How does a small helical protein hold on to a β-sheet surface where greasy side chains lie right beside charged and polar ones? That was the problem posed by this site on the peroxynitrite isomerase of Renibacterium salmoninarum. The 71-residue minibinder had to cover the nonpolar patches while offering partners to any polar groups it took out of water.

Target sequence: MPVEIPRDLTPELVPLSWLLGQWEGQGRLGTGEAESEHFFQRVTFSSNGLPYLEYVAESWLTDEEGMKLRPLSVEMGFWALDRKLGEADGGPGLIPADIVPALTTADDVEKLRNDTSGFDITATIVHPGGISELYYGTIKGPQIELSTDAVMRGAGAKDYSAATRIFGLVNGDLFWRWDVAAEGNSLEAHASAILKKTAAPESAEQRPSE

Starting binder sequence: GFNKEKAREIIEEAAELVKNAKTPDDKILIYLKTWGELYDKVFDEGLSDELWQEIEKMMYERIEDLLWLEN

Modelled complex:
């Protein structure tokens, strides 16, 4: 299935544009137990026209046939090209971006290409239970690799110190593998999934009329 | 340079690794790494989109069914 790029997508997000939309499919946990080792996941990447993707991953435990049994977890965050933010960019907080964005052309974005012919990216992801992650990594064509730079844990949070993630657009499907260092263990396989695209990116006409 | 026959060799090696992998997570990792390697070889050498599409088809046809074989 060809990748669709929304008309109003900022040029800065074009390298990430194949992520846009909704993905659904089956995944597995790295350890077995008496309950289910399987989960169903819905992942949504969306854009509001600003230079970041919104990310939500919703998971449900399933039986072996894929029937949802109960909620498992939700995580959410923001993914973007890794670059220094300047005066044209929005934030911190609600400080608005300039009307003219920092990067306006494909040539501007191409200057961000790294020395391995991909783009450097960041992702911030928050989890229930008091854990937040800052990932750095790369995107090169259909492949994304992320490693945690920092993990923030609230005082009551469980042990979770580092993670890596690989995402791939494999023949139109979103594959991923997640490795975690937690509970006193070093980095090891935690979960993986294969997700099929179920909805194209939302169009700009979904914006409220003023 | 890199070509369809060299891609086939990499895909066959990956298929054997997938067949022998002990967990579904490891099968997915092998596939992701192989996909990335093949893309890099095509992209870094400036080879055609048509070649990449042929390679995608070969990977799909050779390995995808192996991902679903349970042990």
């Amino acid at each position: 299935m060809p990748v669709e790029i929304p008309r109003d997508l900022t040029p800065e997000l074009v390298p990430l544009s194949w992520l846009l939309g909704q993905w659904e499919g089956q995944g597995r946990l790295g350890t077995g137990e008496a309950e289910s080792e399987h989960f169903f996941q819905r992942v949504t990447f969306s854009s509001n026209g600003l230079p970041y993707l919104e990310y939500v991953a919703e998971s449900w435990l399933t039986d072996e046939e894929g029937m949802k049994l109960r909620p498992l977890s939700v995580e959410m965050g923001f993914w973007a090209l890794d670059r220094k933010l300047g005066e044209a960019d929005g934030g911190p907080g609600l400080i608005p971006a300039d009307i003219v964005p920092a990067l306006t052309t494909a040539d501007d974005v191409e200057k961000l290409r790294n020395d391995t012919s991909g783009f450097d990216i960041t992702a911030t992801i928050v989890h229930p239970g008091g854990i937040s992650e800052l990932y750095y990594g790369t995107i090169k064509g259909p492949q994304i690799e992320l490693s945690t730079d920092a993990v923030m844990r609230g005082a009551g949070a469980k042990d979770y110190s580092a993670a890596t993630r690989i995402f791939g657009l494999v023949n139109g499907d979103l594959f991923w593998r997640w490795d975690v260092a937690a509970e006193g263990n070093s980095l090891e396989a935690h979960a993986s999934a294969i997700l099929k695209k179920t909805a194209a990116p939302e169009s700009a006409e979904q914006r409220p009329s003023e | 340079g890199f070509n369809k026959e060299k891609a086939r060799e990499i895909i066959e090696e990956a298929a054997e690794l997938v067949k022998n992998a002990k967990t579904p997570d490891d099968k997915i990792l092998i596939y992701l790494k192989t996909w990335g390697e093949l893309y890099d070889k095509v992209f870094d050498e400036g080879l055609s989109d048509e070649l990449w599409q042929e390679i995608e088809k070969m990977m799909y046809e050779r390995i995808e069914d192996l991902l679903w074989l349970e042990n």

Nothing here was measured at the bench; the structures and the effects on binding were all predicted by a model. Each mutant was compared with the parent sequence, meaning the best design up to that point.

G36Q, in the binder's second helix — predicted call: better. Gly36 had offered only a backbone hydrogen bond to the target's Gln143. Glutamine kept that bond, laid its side chain against Gln143 and hydrogen-bonded to the target's Glu145. Nearby, the binder's Asp40 also gained a bond to Gln143, while its Trp35 lost one to the backbone of target Leu169. An amide can both donate and accept hydrogen bonds, which plausibly suited this polar patch in this background. G36Q was carried forward.

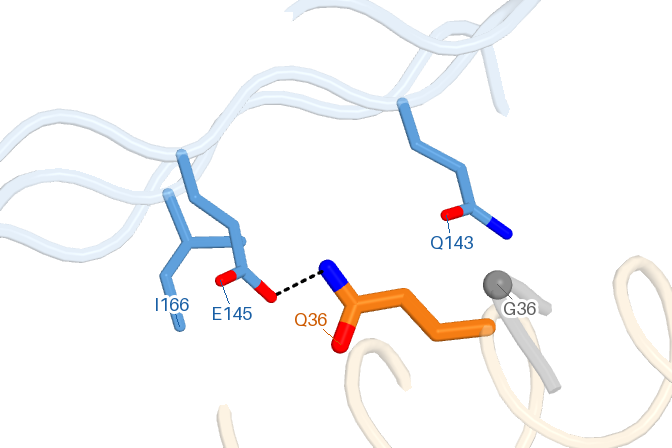
G36Q beside target Gln143, Glu145 and Ile166, with the old residue in gray, the new one in orange and the target's residues in blue. Only one of the repeated predictions is pictured each time, with dashes for its possible hydrogen bonds; the discussion ignores those that don't recur across predictions.

In silico, E56H in the third helix lowered affinity for the target sharply. Glu56 had rested against the target's loop residue Asn171 and hydrogen-bonded to its backbone. Histidine stayed in contact but made no such bond, and the binder's Trp35 lost touch with target Gln143 and Gly168. Simply occupying the space beside this loop was apparently not enough. The parent sequence stood.

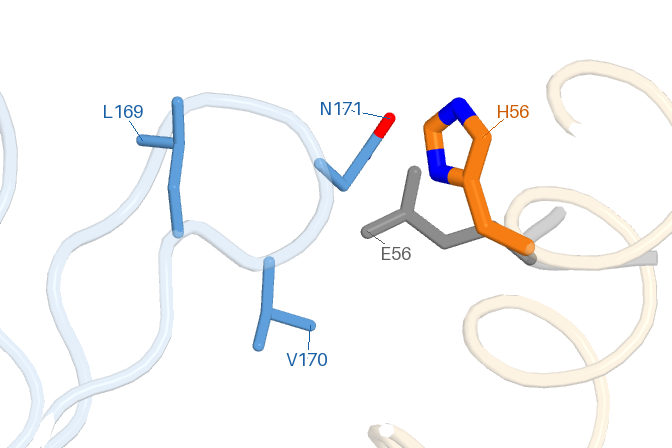
E56H with target Leu169, Val170 and Asn171.

There was reason to expect that I28L, in the second helix, would make binding much weaker. Ile28 had sat against the target's Ser192 and Ile194, whereas leucine kept Ile194 and traded Ser192 for Phe175. The binder's Asp25 also lost its bond to the Ser192 backbone, and its Leu32 came away from target Trp176. The two side chains are isomers, so the likely cause was shape: moving the branch point seemed to unsettle the neighbors. Isoleucine stayed.

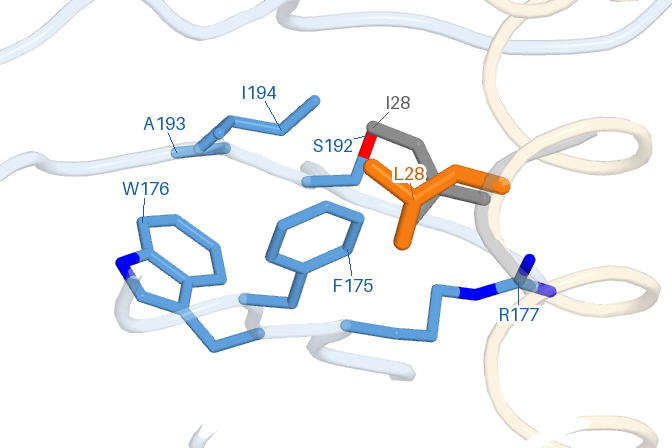
I28L among target Phe175, Trp176, Ser192 and Ile194.

As a result of P24L, near the start of the second helix, a great deal of predicted affinity was lost. Leucine leaned on the target's Arg28 just as proline had, so it found no new partner. Some contacts appeared elsewhere, but the adjacent binder residue Asp25 lost its hydrogen bond to the backbone of target Gly30 and its contact with Ala191. Those indirect losses may have mattered, since the contacts of position 24 itself did not explain the drop. The mutant was set aside.

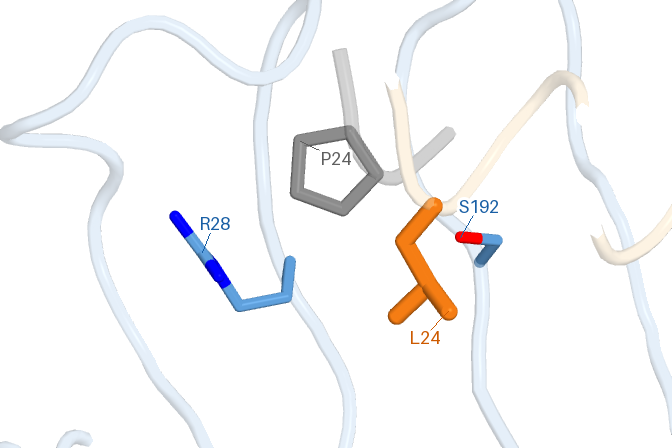
P24L next to target Arg28 and Ser192.

Our model suggested that D25H, one residue along, severely hindered recognition of the target. Asp25 had hydrogen-bonded to the target's Gly30 and Ser192 and, through its own backbone, to Arg177. Histidine made none of these bonds and lay against target Ile166 instead. The whole binder shifted, and its Asp26 lost a salt bridge to Arg177. A bulkier, mostly neutral ring probably could not stand in for a compact carboxylate in that network, and Asp25 was retained.

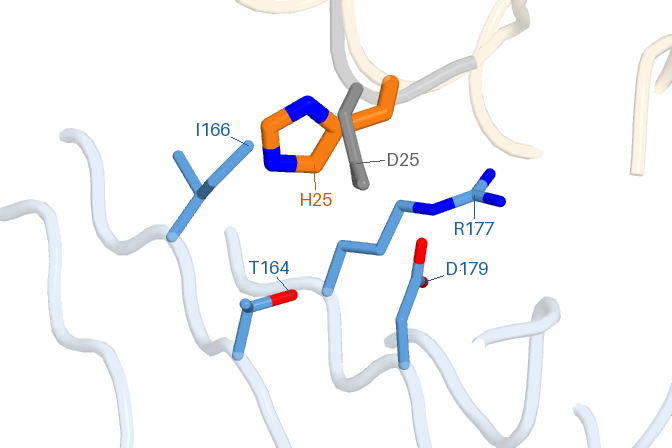
D25H, with the old binder superimposed on the new pose, near target Thr164, Ile166, Arg177 and Asp179.

For L29G, also in the second helix, the computed call was far worse. Leu29 had lain against the target's Arg177, and with glycine there the model could not place the binder reliably, leaving no new contacts to interpret. Arginine has a hydrocarbon stem that leucine can cover, and glycine also tends to loosen helices, so either effect could have contributed. The parent sequence kept its leucine.

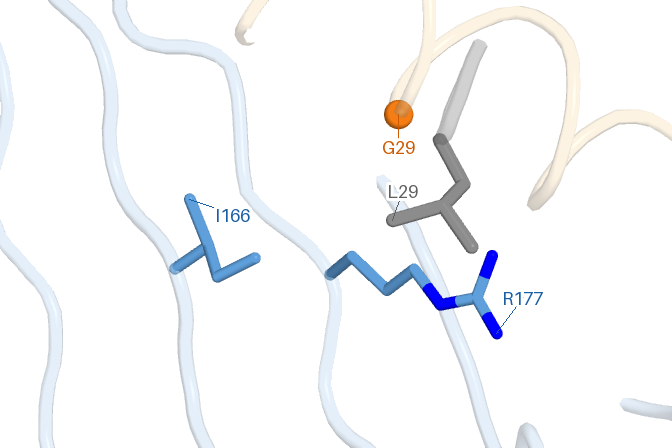
L29G with target Ile166 and Arg177.

In silico, E56D raised affinity for the target. The shorter acid preserved the contact with target Asn171 and the bond to its backbone, and it also touched Val170. The binder shifted too, so that its Asp25 formed a salt bridge with target Arg28 while giving up bonds to the Gly30 and Ser192 backbones. Aspartate may have held the third helix more snugly against the loop, although the wider movement made a purely local explanation uncertain. E56D joined G36Q in the parent sequence.

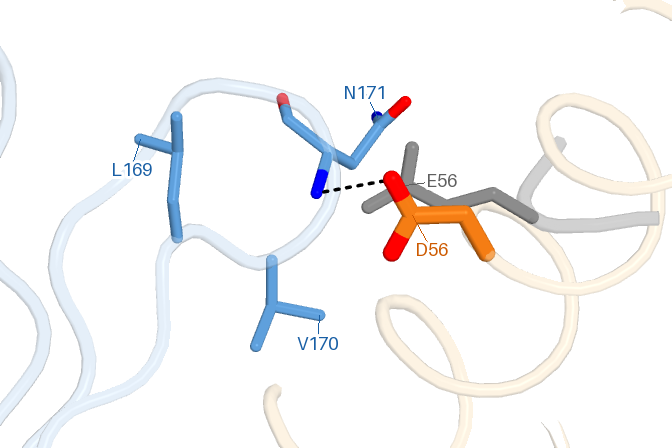
E56D with target Leu169, Val170 and Asn171.

There was reason to expect stronger binding from W35H, in the middle of the second helix. Tryptophan had spread across the target's Pro142, Gln143, Gly168, Leu169 and Val170. Histidine kept Pro142 and Val170 and hydrogen-bonded to the Leu169 backbone. Farther off, the binder's Asp25 exchanged its Arg28 salt bridge for bonds to target Ser192, and its Asp26 paired with Arg177 again. The smaller ring may have let the helix seat more comfortably, despite covering less surface itself. W35H was carried forward.

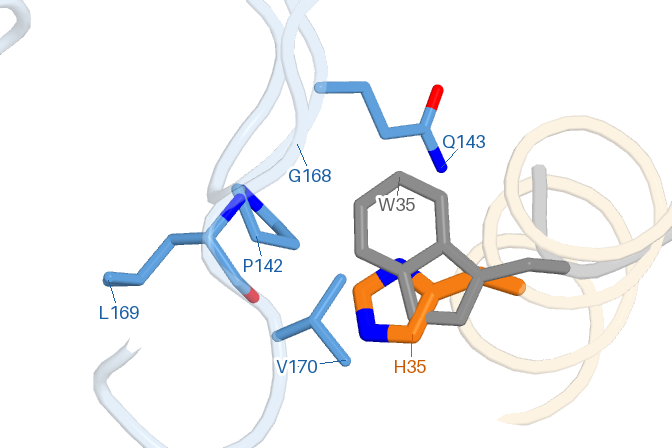
W35H among target Pro142, Gln143, Gly168, Leu169 and Val170.

With D56L, affinity toward the target was predicted to fall. Leucine only grazed the target's Val170 and Asn171, and it had no polar group to replace aspartate's bond to the Asn171 backbone. The binder's Tyr60, a turn along the helix, also lost its hydrogen bond to target Asp173 and its contact with Phe175. Together with the histidine mutant, this pointed to a position that needed the hydrogen bond more than bulk. Asp56 remained.

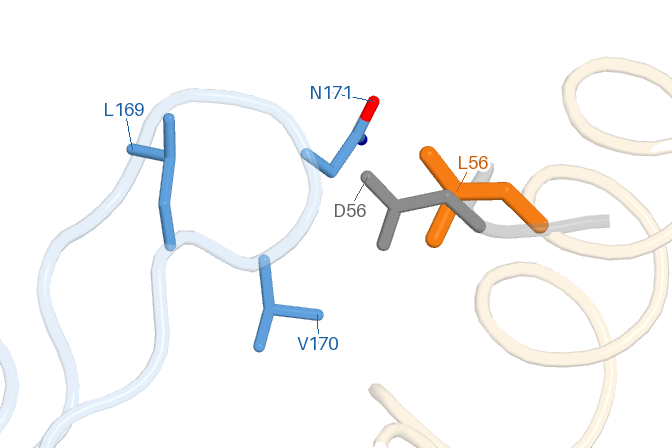
D56L with target Leu169, Val170 and Asn171.

Our model suggested that E70D, in the binder's C-terminal loop, did not affect recognition of the target. Neither glutamate nor aspartate held a consistent contact with the target in this comparison. Shortening a probably mobile side chain while keeping its charge gave the interface little to respond to, and the replacement was not adopted.

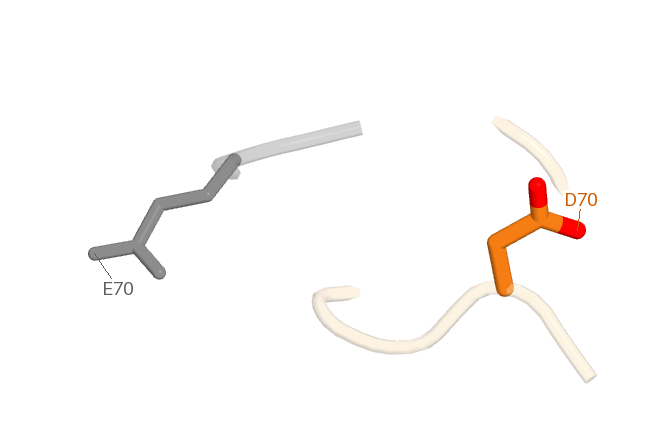
E70D, with the old binder superimposed on the new pose and no target residue near enough to be drawn.

F43V, toward the end of the second helix — predicted call: no real difference. Phe43 had covered the target's Ser117 and Lys140, which the smaller valine scarcely reached. The binder's Asp40 also lost its bond to target Gln143, and its Asp44 lost a salt bridge to Lys140. That these could go without a clear penalty suggested that this edge of the interface bore little load. The parent sequence kept Phe43.

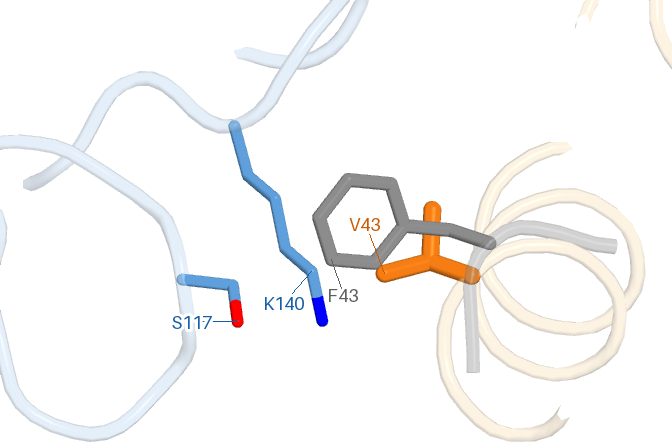
F43V beside target Ser117 and Lys140.

In silico, Q36G, which restored the starting residue, left affinity essentially unaltered. Glycine made only glancing contact with target Gln143 and could not bond to Glu145. The salt bridge from the binder's Lys33 to Glu145 disappeared too, as did hydrogen bonds from its His35 and Asp40. The contacts did not explain why these losses were tolerated when glutamine had helped earlier; perhaps the replacements at positions 35 and 56 had made it dispensable. Gln36 stayed.

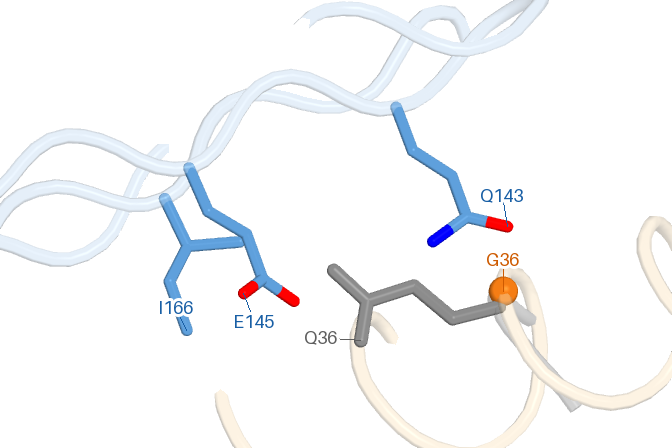
Q36G with target Gln143, Glu145 and Ile166.

There was reason to expect that P24Q would make binding neither stronger nor weaker. Glutamine rested on the target's Arg28 as proline had, and the only addition was a contact between the binder's Ile28 and target Ala193. Proline's rigid ring therefore seemed not to be essential, at least in this background. The parent sequence was unchanged.

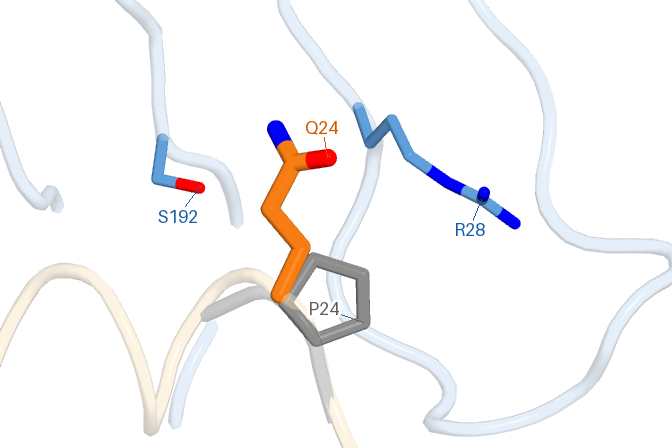
P24Q next to target Arg28 and Ser192.

As a result of P24F, predicted affinity was gained. Phenylalanine kept the contact with target Arg28 and extended to Ser192 and Ile194, which proline, leucine and glutamine had not done. A broad, flat ring plausibly spanned these strands in a way the others could not, though leucine had been tried in an earlier parent sequence. The gain came even though the binder's His35 lost its bond to the backbone of target Leu169. P24F was carried forward.

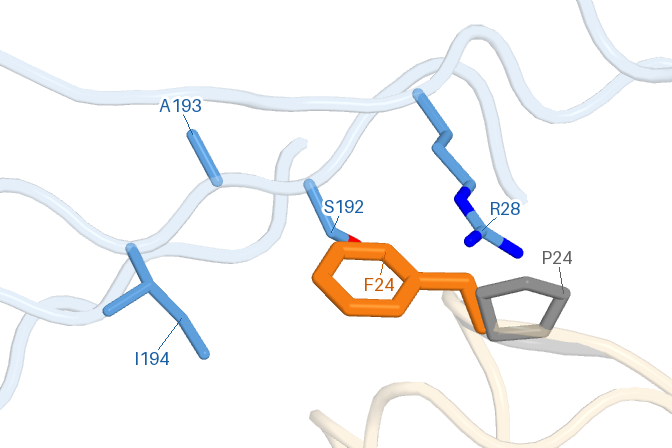
P24F with target Arg28, Ser192, Ala193 and Ile194.

Our model suggested that Q36G, now made alongside Phe24, again had no appreciable effect on recognition. Glutamine's hydrogen bonds to target Gln143 and Glu145 gave way to a faint brush with Gln143, and the binder's Asp40 lost its own bond to that residue. This supported the view that the value of Gln36 depended on the rest of the sequence. With nothing gained, glutamine was kept.

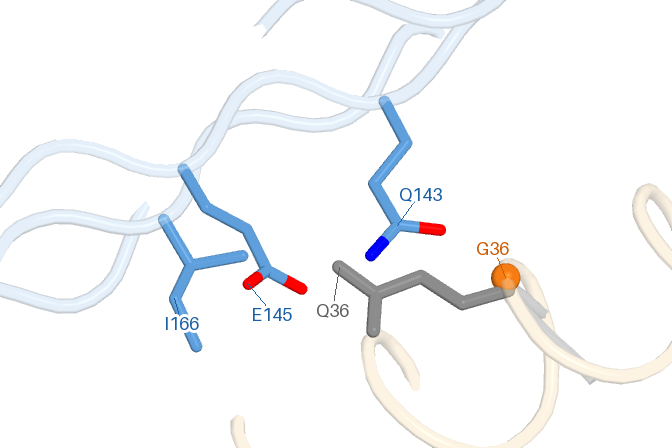
Q36G near target Gln143, Glu145 and Ile166.

For D40N, in the second helix, the computed call was about the same. Asp40 had formed a salt bridge with the target's Lys140 and a hydrogen bond with Gln143, and asparagine hydrogen-bonded to both. A neutral amide of similar size apparently served as well as the charge, as often happens where water competes with a salt bridge. The parent sequence retained Asp40.

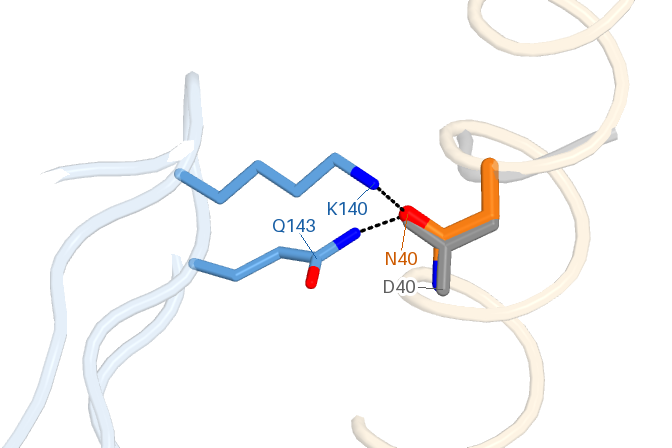
D40N beside target Lys140 and Gln143.

The best design overall combined P24F, W35H, G36Q and E56D. It was predicted to bind far better than the starting binder, and its interface was modelled with confidence.

Its sequence: GFNKEKAREIIEEAAELVKNAKTFDDKILIYLKTHQELYDKVFDEGLSDELWQEIDKMMYERIEDLLWLEN

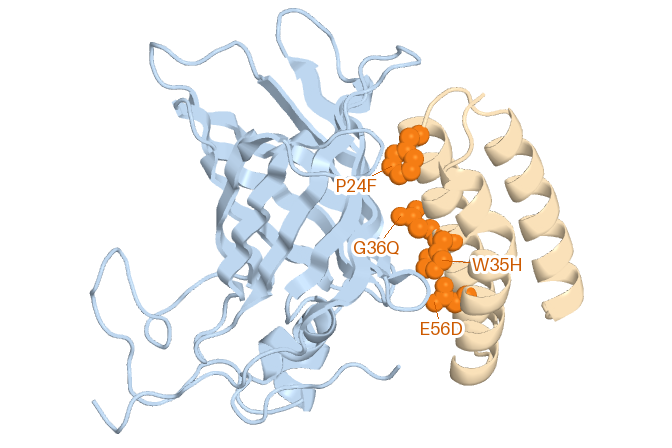
The whole final complex, with the target in pale blue, the binder in pale orange and the side chains that differ from the start as orange spheres.

For a binder to this site, the predictions favored a closely fitted start to the second helix. That meant an aromatic ring at position 24 over the target's Arg28, Ser192 and Ile194, aspartate at 25 bonded to Ser192, isoleucine at 28 against Ser192 and Ile194, and leucine at 29 along Arg177. They also preferred histidine to tryptophan at 35, and an acid at 56, ideally the shorter one, bonded to the backbone of target Asn171. The binder's Tyr31, Leu32, Tyr60 and Leu67 gathered around the target's Phe175, although none of them was varied.

The predictions were more permissive elsewhere in the binder. Glutamine at 36 helped early but was dispensable later, and positions 40, 43 and 70 each tolerated the replacement tried. What they disfavored was histidine at 25, glycine at 29, histidine or leucine at 56, and leucine at either 24 or 28, where being hydrophobic seemed to be no substitute for having a shape that fitted the sheet.